A binder at this site has to cover a hydrophobic patch of tryptophan, leucine, isoleucine and valine while accommodating the charged side chains around its rim. The patch lies across helices of a CZB domain-containing protein from Anoxybacillus, and the binder is a nanobody.

Target sequence: MIVGYETVRPEDVASHYQCRLGKWYFDEQTKKQLQGTPAYEKLNAPHERVHIAAKKAAEAYAKGDLKGAEAQLIELEQASIEVIRLIDELIEKVEKERTFETHLA

Starting nanobody: QVQLVESGGGLVQAGGSLRLSCAASGSVLIFYDVGWYRQAPGKQRDFLAVIAGNGDTDYADSVKGRFTISRDNAKNTAYLQMNSLKVEDTAVYYCAAELIFGNRRDYWGQGTQVTVSS

The predicted pose of the binder on its target:
């Protein structure tokens, strides 16, 4: 569905992921709707890990350090798993609240 | 699970305009990229436009300059503004939502018919 994923070069994958994640996380509408929710607040740490790993992977690729780039992509994957877990928690909480809100009306 | 309901379709004369709505329930659209697609009888489903969770947009060449995708997160609704409609725009229009990060499940609406008469 998302246009452009198939055209992302391997060396750009980490930067592309970090850009999308950061843009979403710091978007004012995201913050307005999710601020104060524990899982959203917990996202700060793994988001920073993704940012750092993406930066280091890009730096390693630029130097031709393929082993270093691979290590940073592994860290990126690990941090991304935690991001995904927290986003799933957020979605579940929001969906529970919308069901509960409907019953209260 | 997000549910999507399209509305705003109908019969319109060539050169006219319609605004389609994609109302979401059961979840909130800030977790999703939202896209619009269309399918004419006997043809494949065509991509038209996408709006990412962060607001970035992209369009198929065939509709650039005529169609505008937007979203109103307060109303939990995405829109497709269609201007300068042509007979070849006649199709069933679908909205779809894909989670921004994680399992990339697509959720689809039921579709709304748009018919453009000459």
């Amino acid at each position: 569905m998302i246009v452009g994923y198939e055209t992302v070069r391997p060396e750009d994958v980490a930067s592309h992921y970090q850009c999308r994640l950061g843009k979403w996380y710091f978007d004012e509408q995201t913050k307005k709707q999710l601020q104060g929710t524990p899982a959203y607040e917990k996202l700060n740490a793994p988001h920073e890990r993704v940012h750092i790993a993406a930066k280091k992977a890009a730096e390693a690729y630029a130097k031709g350090d393929l082993k270093g780039a691979e290590a940073q992509l592994i860290e990126l994957e690990q941090a991304s798993i935690e991001v995904i877990r927290l986003i799933d928690e957020l979605i579940e909480k929001v969906e529970k609240e919308r069901t509960f809100e409907t019953h209260l009306a | 699970q997000v549910q999507l309901v399209e509305s705003g379709g109908g019969l319109v004369q060539a050169g006219g305009s319609l605004r389609l709505s994609c109302a979401a329930s059961g979840s909130v659209l800030i977790f999703y990229d939202v896209g619009w697609y269309r399918q004419a009888p006997g043809k494949q489903r065509d991509f038209l436009a996408v709006i990412a969770g962060n607001g970035d947009t992209d369009y198929a060449d065939s509709v650039k300059g005529r169609f505008t995708i937007s979203r109103d997160n307060a109303k939990n609704t995405a829109y497709l503004q269609m201007n300068s409609l042509k007979v070849e725009d006649t199709a069933v229009y679908y909205c779809a939502a894909e989670l921004i990060f994680g399992n990339r499940r697509d959720y689809w609406g039921q579709g709304t018919q748009v018919t453009v008469s000459s």

Every structure and outcome here reflects a computed view of the interface, with nothing measured at the bench. Numbering is sequential along each chain rather than by an antibody scheme. All changes are made to the template, the best nanobody so far.

At the start, binder F31 in CDR1 sits among target W24, L34, L90, I91 and V94. Binder F101 in CDR3 lies against target Y17, R20, L21, W24 and I87, and binder D33 forms a salt bridge with target R20.

Predicted affinity after F31G+A97F+I100L: sharply reduced. The nanobody no longer docks reliably. Glycine removes the ring that covers the patch, phenylalanine adds bulk where A97 grazes target M1, and leucine reshapes a contact with target W24. Losing the ring is a plausible cause, but the changes cannot be separated.

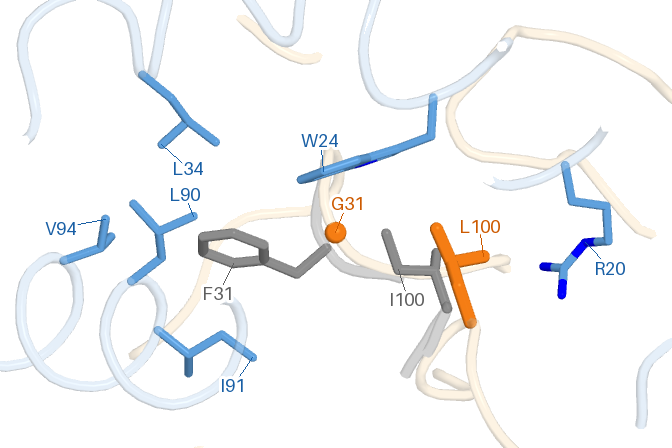
F31G and I100L overlaid on the template's pose, with old side chains gray, new ones orange, and target residues including R20, W24 and L34 blue. Here and below, any dashes link polar atoms that lie close in one sampled model; the text goes by what most predictions agree on, which may be fewer bonds.

Flag on E98D: probably neutral for computed affinity. In CDR3, E98 rests against target M1 and I2, whereas the shorter aspartate holds no lasting contact. Binder L99 picks up target I91, which may compensate. The template stays.

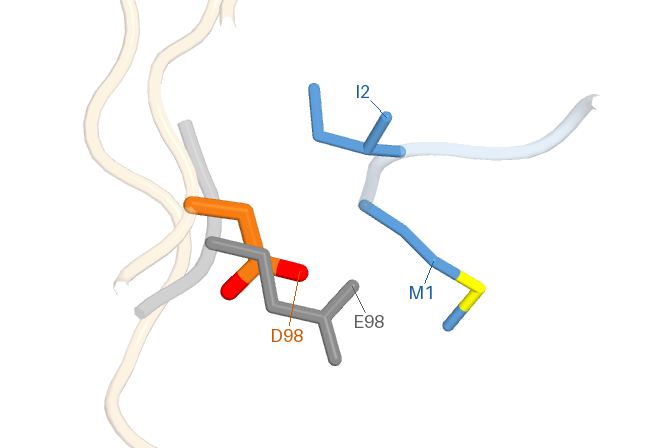
E98D beside target M1 and I2.

Think of Y32R+E98R+I100Y as a major downgrade to predicted binding. No dependable arrangement emerges. Arginines replace residues near target E95 and M1, while tyrosine enlarges the side chain against target W24. Added charge and crowding are both possible explanations.

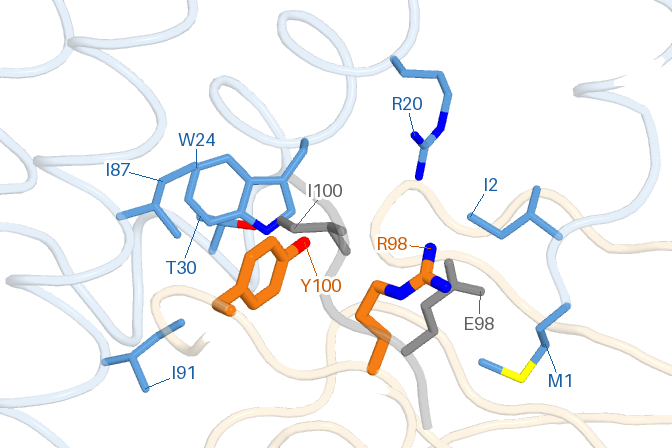
I100Y and E98R overlaid on the template's pose, near target M1, I2, R20 and W24.

The modelled outcome of G102S is no real change in binding. This CDR3 glycine only brushes target I84, and serine finds no regular partner. Binder I100 loses its backbone hydrogen bond to target R20 while binder L99 gains target I91, perhaps an even trade. Serine is not kept.

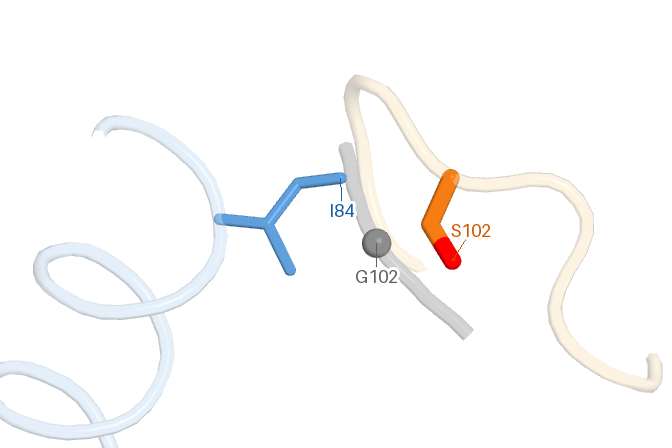
G102S near target I84.

The Y32L variant is predicted to associate less readily than the template. Y32 in CDR1 makes only glancing contact with target E95, yet with leucine the placement becomes uncertain. Direct contacts do not explain this; the ring may support the shape of the loop.

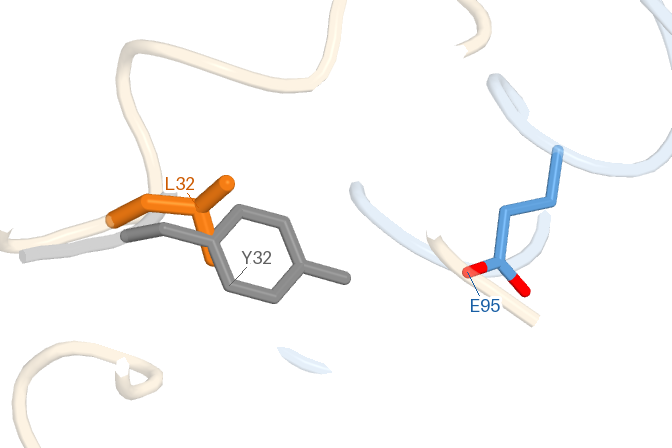
Y32L near target E95.

Expected affinity after S27G+Y32F+F101W: much lower. The complex is poorly defined. Glycine removes the CDR1 serine that hydrogen-bonds to target E95, position 32 loses its hydroxyl, and tryptophan needs more room than F101 beside target L21 and I87. Any of these could contribute.

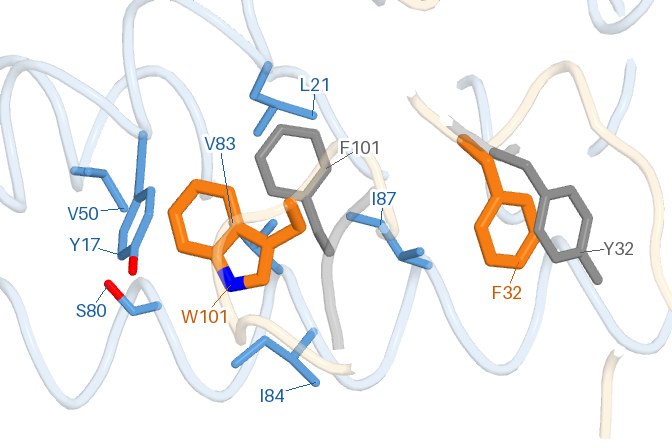
F101W and Y32F, with target residues including Y17, L21, I84 and I87.

Flag on G53M: likely no difference in predicted affinity. Methionine reaches from CDR2 to target W24, where glycine has no stable contact, and binder I30, N73 and L99 add packing. However, binder F101 leaves W24 and binder I100 loses its backbone bond to target R20. The gains and losses seem to cancel, and the template stands.

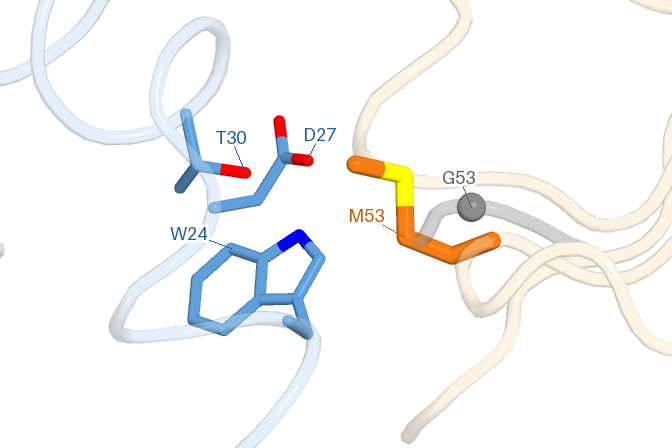
G53M beside target W24, D27 and T30.

Think of I30N+D33Q+R104W as a severe setback for modelled binding. The variant settles into no clear pose. Asparagine puts a polar group where I30 meets target Q33 and L34, and glutamine gives up the salt bridge to target R20. Removing binder R104 should ease repulsion from that arginine, but any benefit is hidden here.

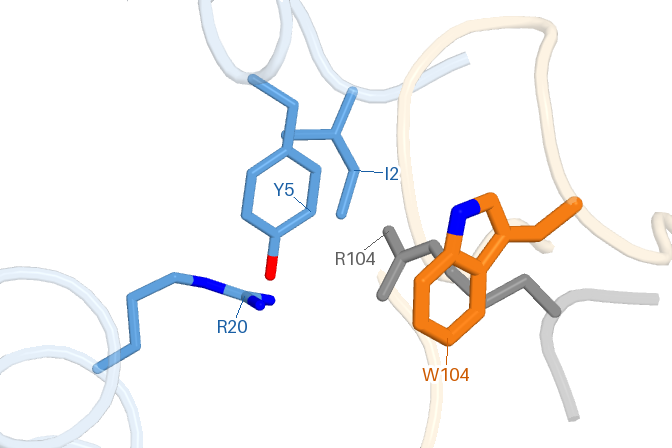
R104W overlaid on the template's pose, near target I2, Y5 and R20.

The computed outcome of G35L is essentially unchanged binding. G35, at the end of CDR1, skims target M1, and leucine makes no persistent contact. The position appears peripheral, and glycine stays.

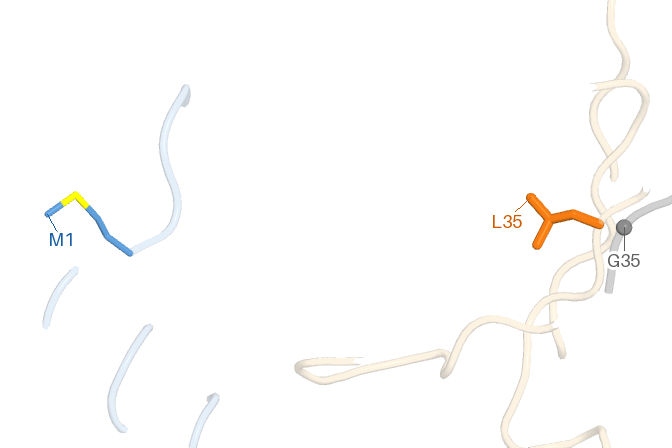
G35L near target M1.

The F31Y+Y32R+D33W variant is expected to associate far less readily than the template. Its docking is unresolved. It brings a hydroxyl into the hydrophobic patch, removes the ring at position 32 and replaces the acidic partner of target R20. Burying a hydroxyl without a hydrogen-bond partner is generally costly, though that effect is not isolated.

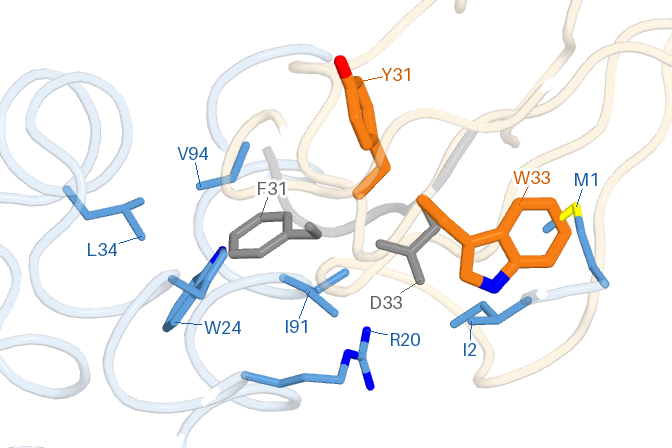
F31Y and D33W overlaid on the template's pose, near target R20, W24, L34 and I91.

Predicted affinity after I30M: improved. Like isoleucine, this CDR1 methionine lies against target Q33 and L34, with its backbone hydrogen-bonded to target W24. The pose shifts, however. Binder V28 moves from target R98 to E95, binder N54 meets target D27, and framework N76 hydrogen-bonds to target R98, while binder Q1 and S27 loosen from E95. The flexible, unbranched side chain may let the loop seat more comfortably. This variant becomes the template.

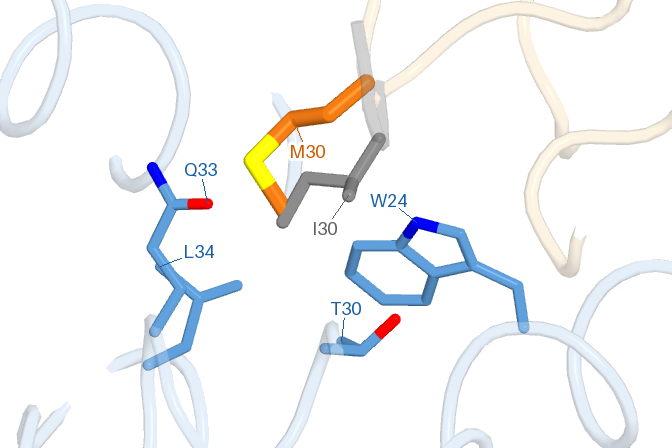
I30M among target W24, T30, Q33 and L34.

Flag on S27F+F31Y+E98P: a large predicted loss of affinity. No convincing complex forms. Phenylalanine adds bulk near target I91 and E95, and tyrosine again brings a hydroxyl to the patch. Proline constrains the CDR3 backbone and removes the salt bridge that E98 makes with target R20 in this template.

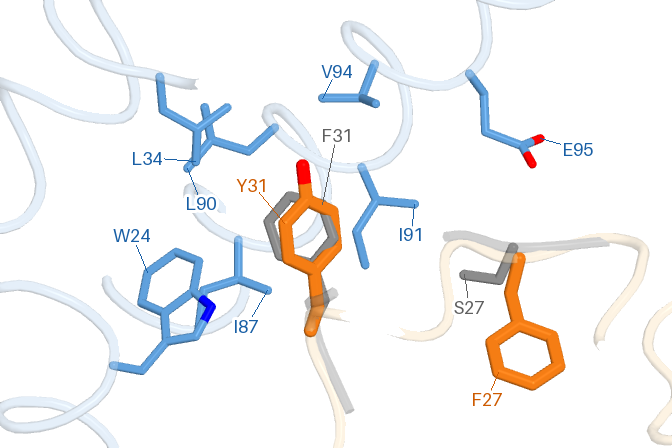
F31Y and S27F overlaid on the template's pose, near target W24, I91, V94 and E95.

Think of E98R as an upgrade to modelled binding. The binder trades its glutamate's salt bridge with target R20 for arginine contacts with target M1 and Y5. Further along CDR3, the G102 backbone hydrogen-bonds to target R20, and binder N103 to target Y17. A better-seated loop may outweigh the lost charge pair. The earlier loss with Y32R+E98R+I100Y may therefore reflect the accompanying changes or the older template. E98R joins I30M in the template.

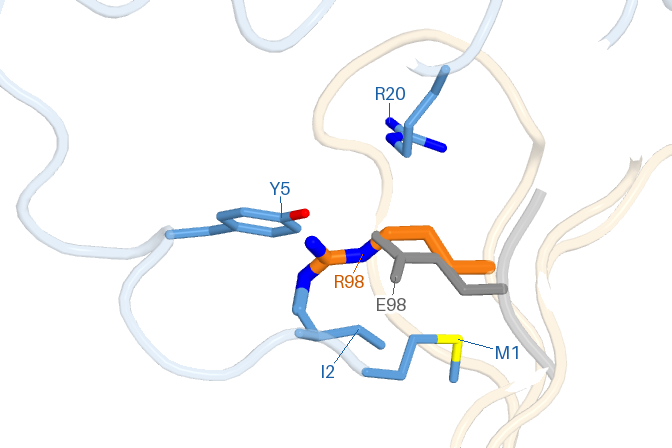
E98R beside target M1, I2, Y5 and R20.

The predicted outcome of V28D is a heavy loss of binding. In CDR1, valine lies against target V94 and E95, whereas aspartate forms a salt bridge with target R98. Binder S27 and I100 gain contacts, but binder F101 leaves target Y17, and backbone bonds from binder N73 to target R98 and binder G102 to target R20 disappear. The new charge pair apparently cannot repay putting a carboxylate beside a hydrophobic residue and another acid.

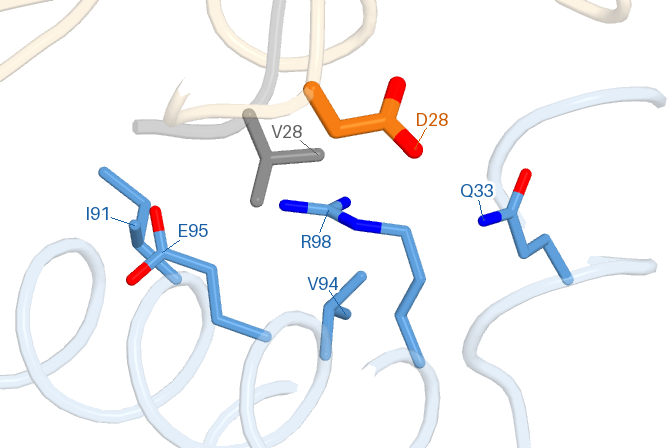
V28D near target V94, E95 and R98.

Made on the current template, the Y32L variant is computed to associate far less readily. Tyrosine here just grazes target I91, and leucine has no steady partner. Binder S27 gains target R98, but binder V28, N73 and I100 lose contacts with target V94, R98 and I87, respectively. Such scattered effects again suggest that Y32 organizes the binding surface.

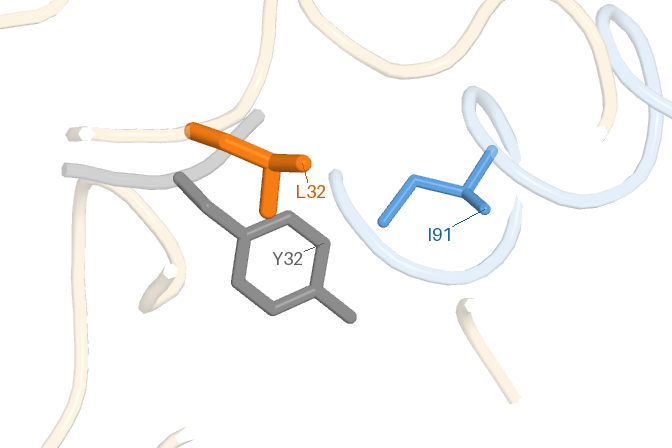
Y32L near target I91.

Modelled affinity after V28Y+F31Y+V50Y: greatly reduced. The nanobody has no trustworthy placement. Each tyrosine replaces a smaller, nonpolar side chain already in contact: V28 at target V94, F31 in the patch, and V50 of CDR2 at target M1. Size or polarity could be responsible.

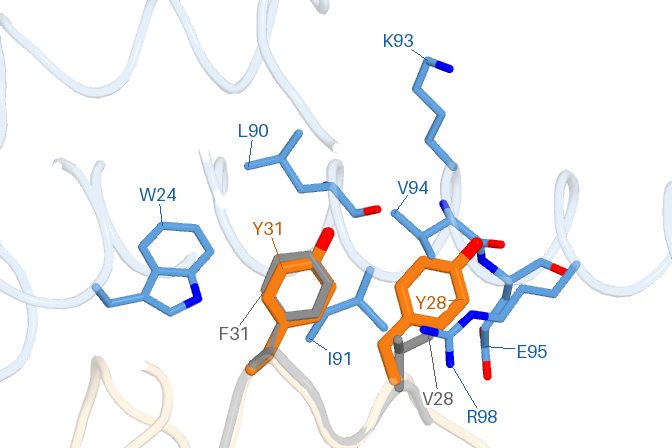
F31Y and V28Y overlaid on the template's pose, near target W24, I91, V94 and R98.

Flag on V28Y+G102A+D106E: a steep drop in expected affinity. Tyrosine spreads over target V94, E95 and R98, alanine meets target I84, and position 106 loses its faint contact with target I2. Binder R105 gains a salt bridge to target D88. Yet binder positions 99, 100 and 102 all lose their backbone hydrogen bonds to target R20, as does binder N73 to target R98. That network may matter more than the added packing, though which change disrupts it is unclear.

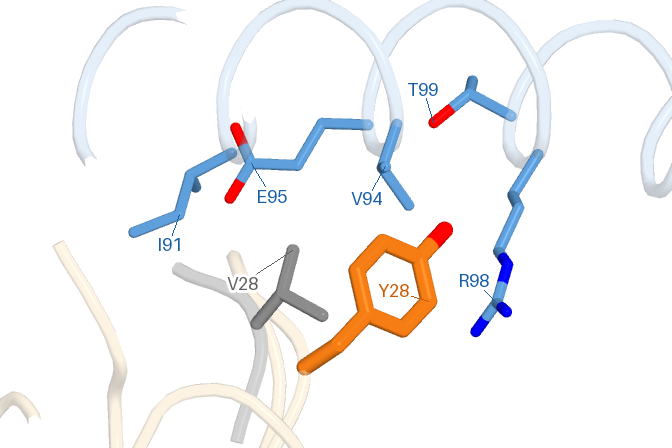
V28Y beside target V94, E95 and R98.

Think of V28A+F101Y+R105Y as a step up in predicted binding. The pose shifts, and alanine only skims the edge that valine covered. F101 had contacted target Y17, L21, V50, S80, V83 and I84; tyrosine lies along target I84, I87 and D88 and hydrogen-bonds to D88. Position 105 has no stable contact before or after. Binder R98 and I100 gain packing with target R20 and L21, respectively, while binder N73 and N103 lose hydrogen bonds. A hydroxyl with an acidic partner is an appealing explanation, but no single change can take the credit. All are carried forward.

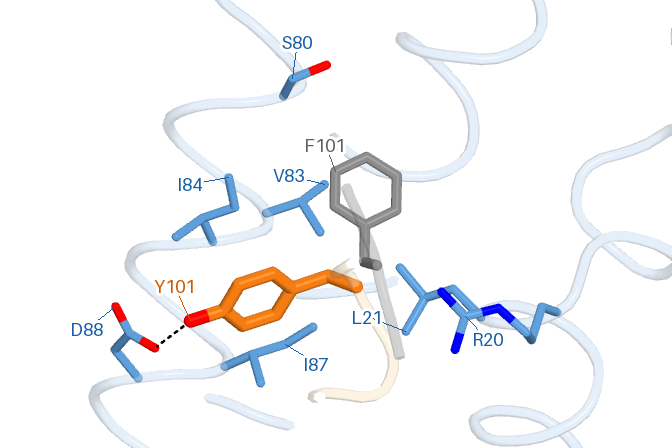
F101Y among target residues including L21, I84, I87 and D88.

The best design overall is V28A+I30M+E98R+F101Y+R105Y, which has a confidently modelled interface and is predicted to bind far better than the start.

Final sequence: QVQLVESGGGLVQAGGSLRLSCAASGSALMFYDVGWYRQAPGKQRDFLAVIAGNGDTDYADSVKGRFTISRDNAKNTAYLQMNSLKVEDTAVYYCAARLIYGNRYDYWGQGTQVTVSS

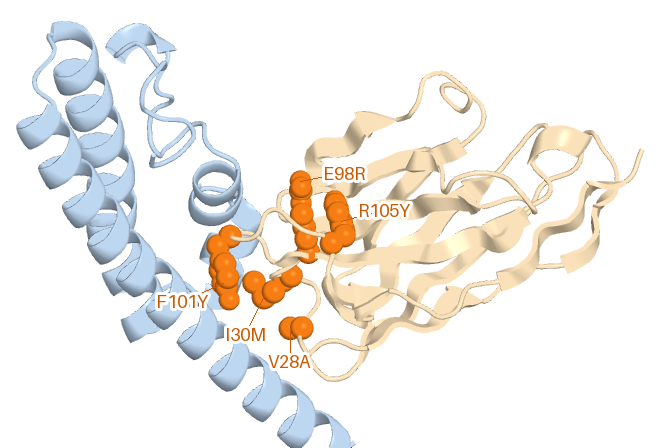
The whole final complex, with the target pale blue, the binder pale orange and side chains that differ from the start as orange spheres.

The predictions favor a binder that covers the patch around target W24 with nonpolar side chains: phenylalanine at 31, methionine at 30 and isoleucine at 100. They also favor surrounding target R20 with an acid at binder position 33 and backbone hydrogen bonds from binder L99, I100 and G102. The case for F31, D33 and I100 rests on their contacts and on combined changes, whereas single changes support methionine at 30, arginine at 98 and tyrosine at 32, despite how little that tyrosine touches the target. At the edges, the best model has a small nonpolar residue at 28 and a tyrosine at 101 that reaches target D88.

The predictions argue against aspartate at 28 and leucine at 32. Less specifically, they disfavor combinations that put tyrosine at 28, replace F31 or D33, or pull the CDR3 backbone away from target R20, even when new contacts appear elsewhere.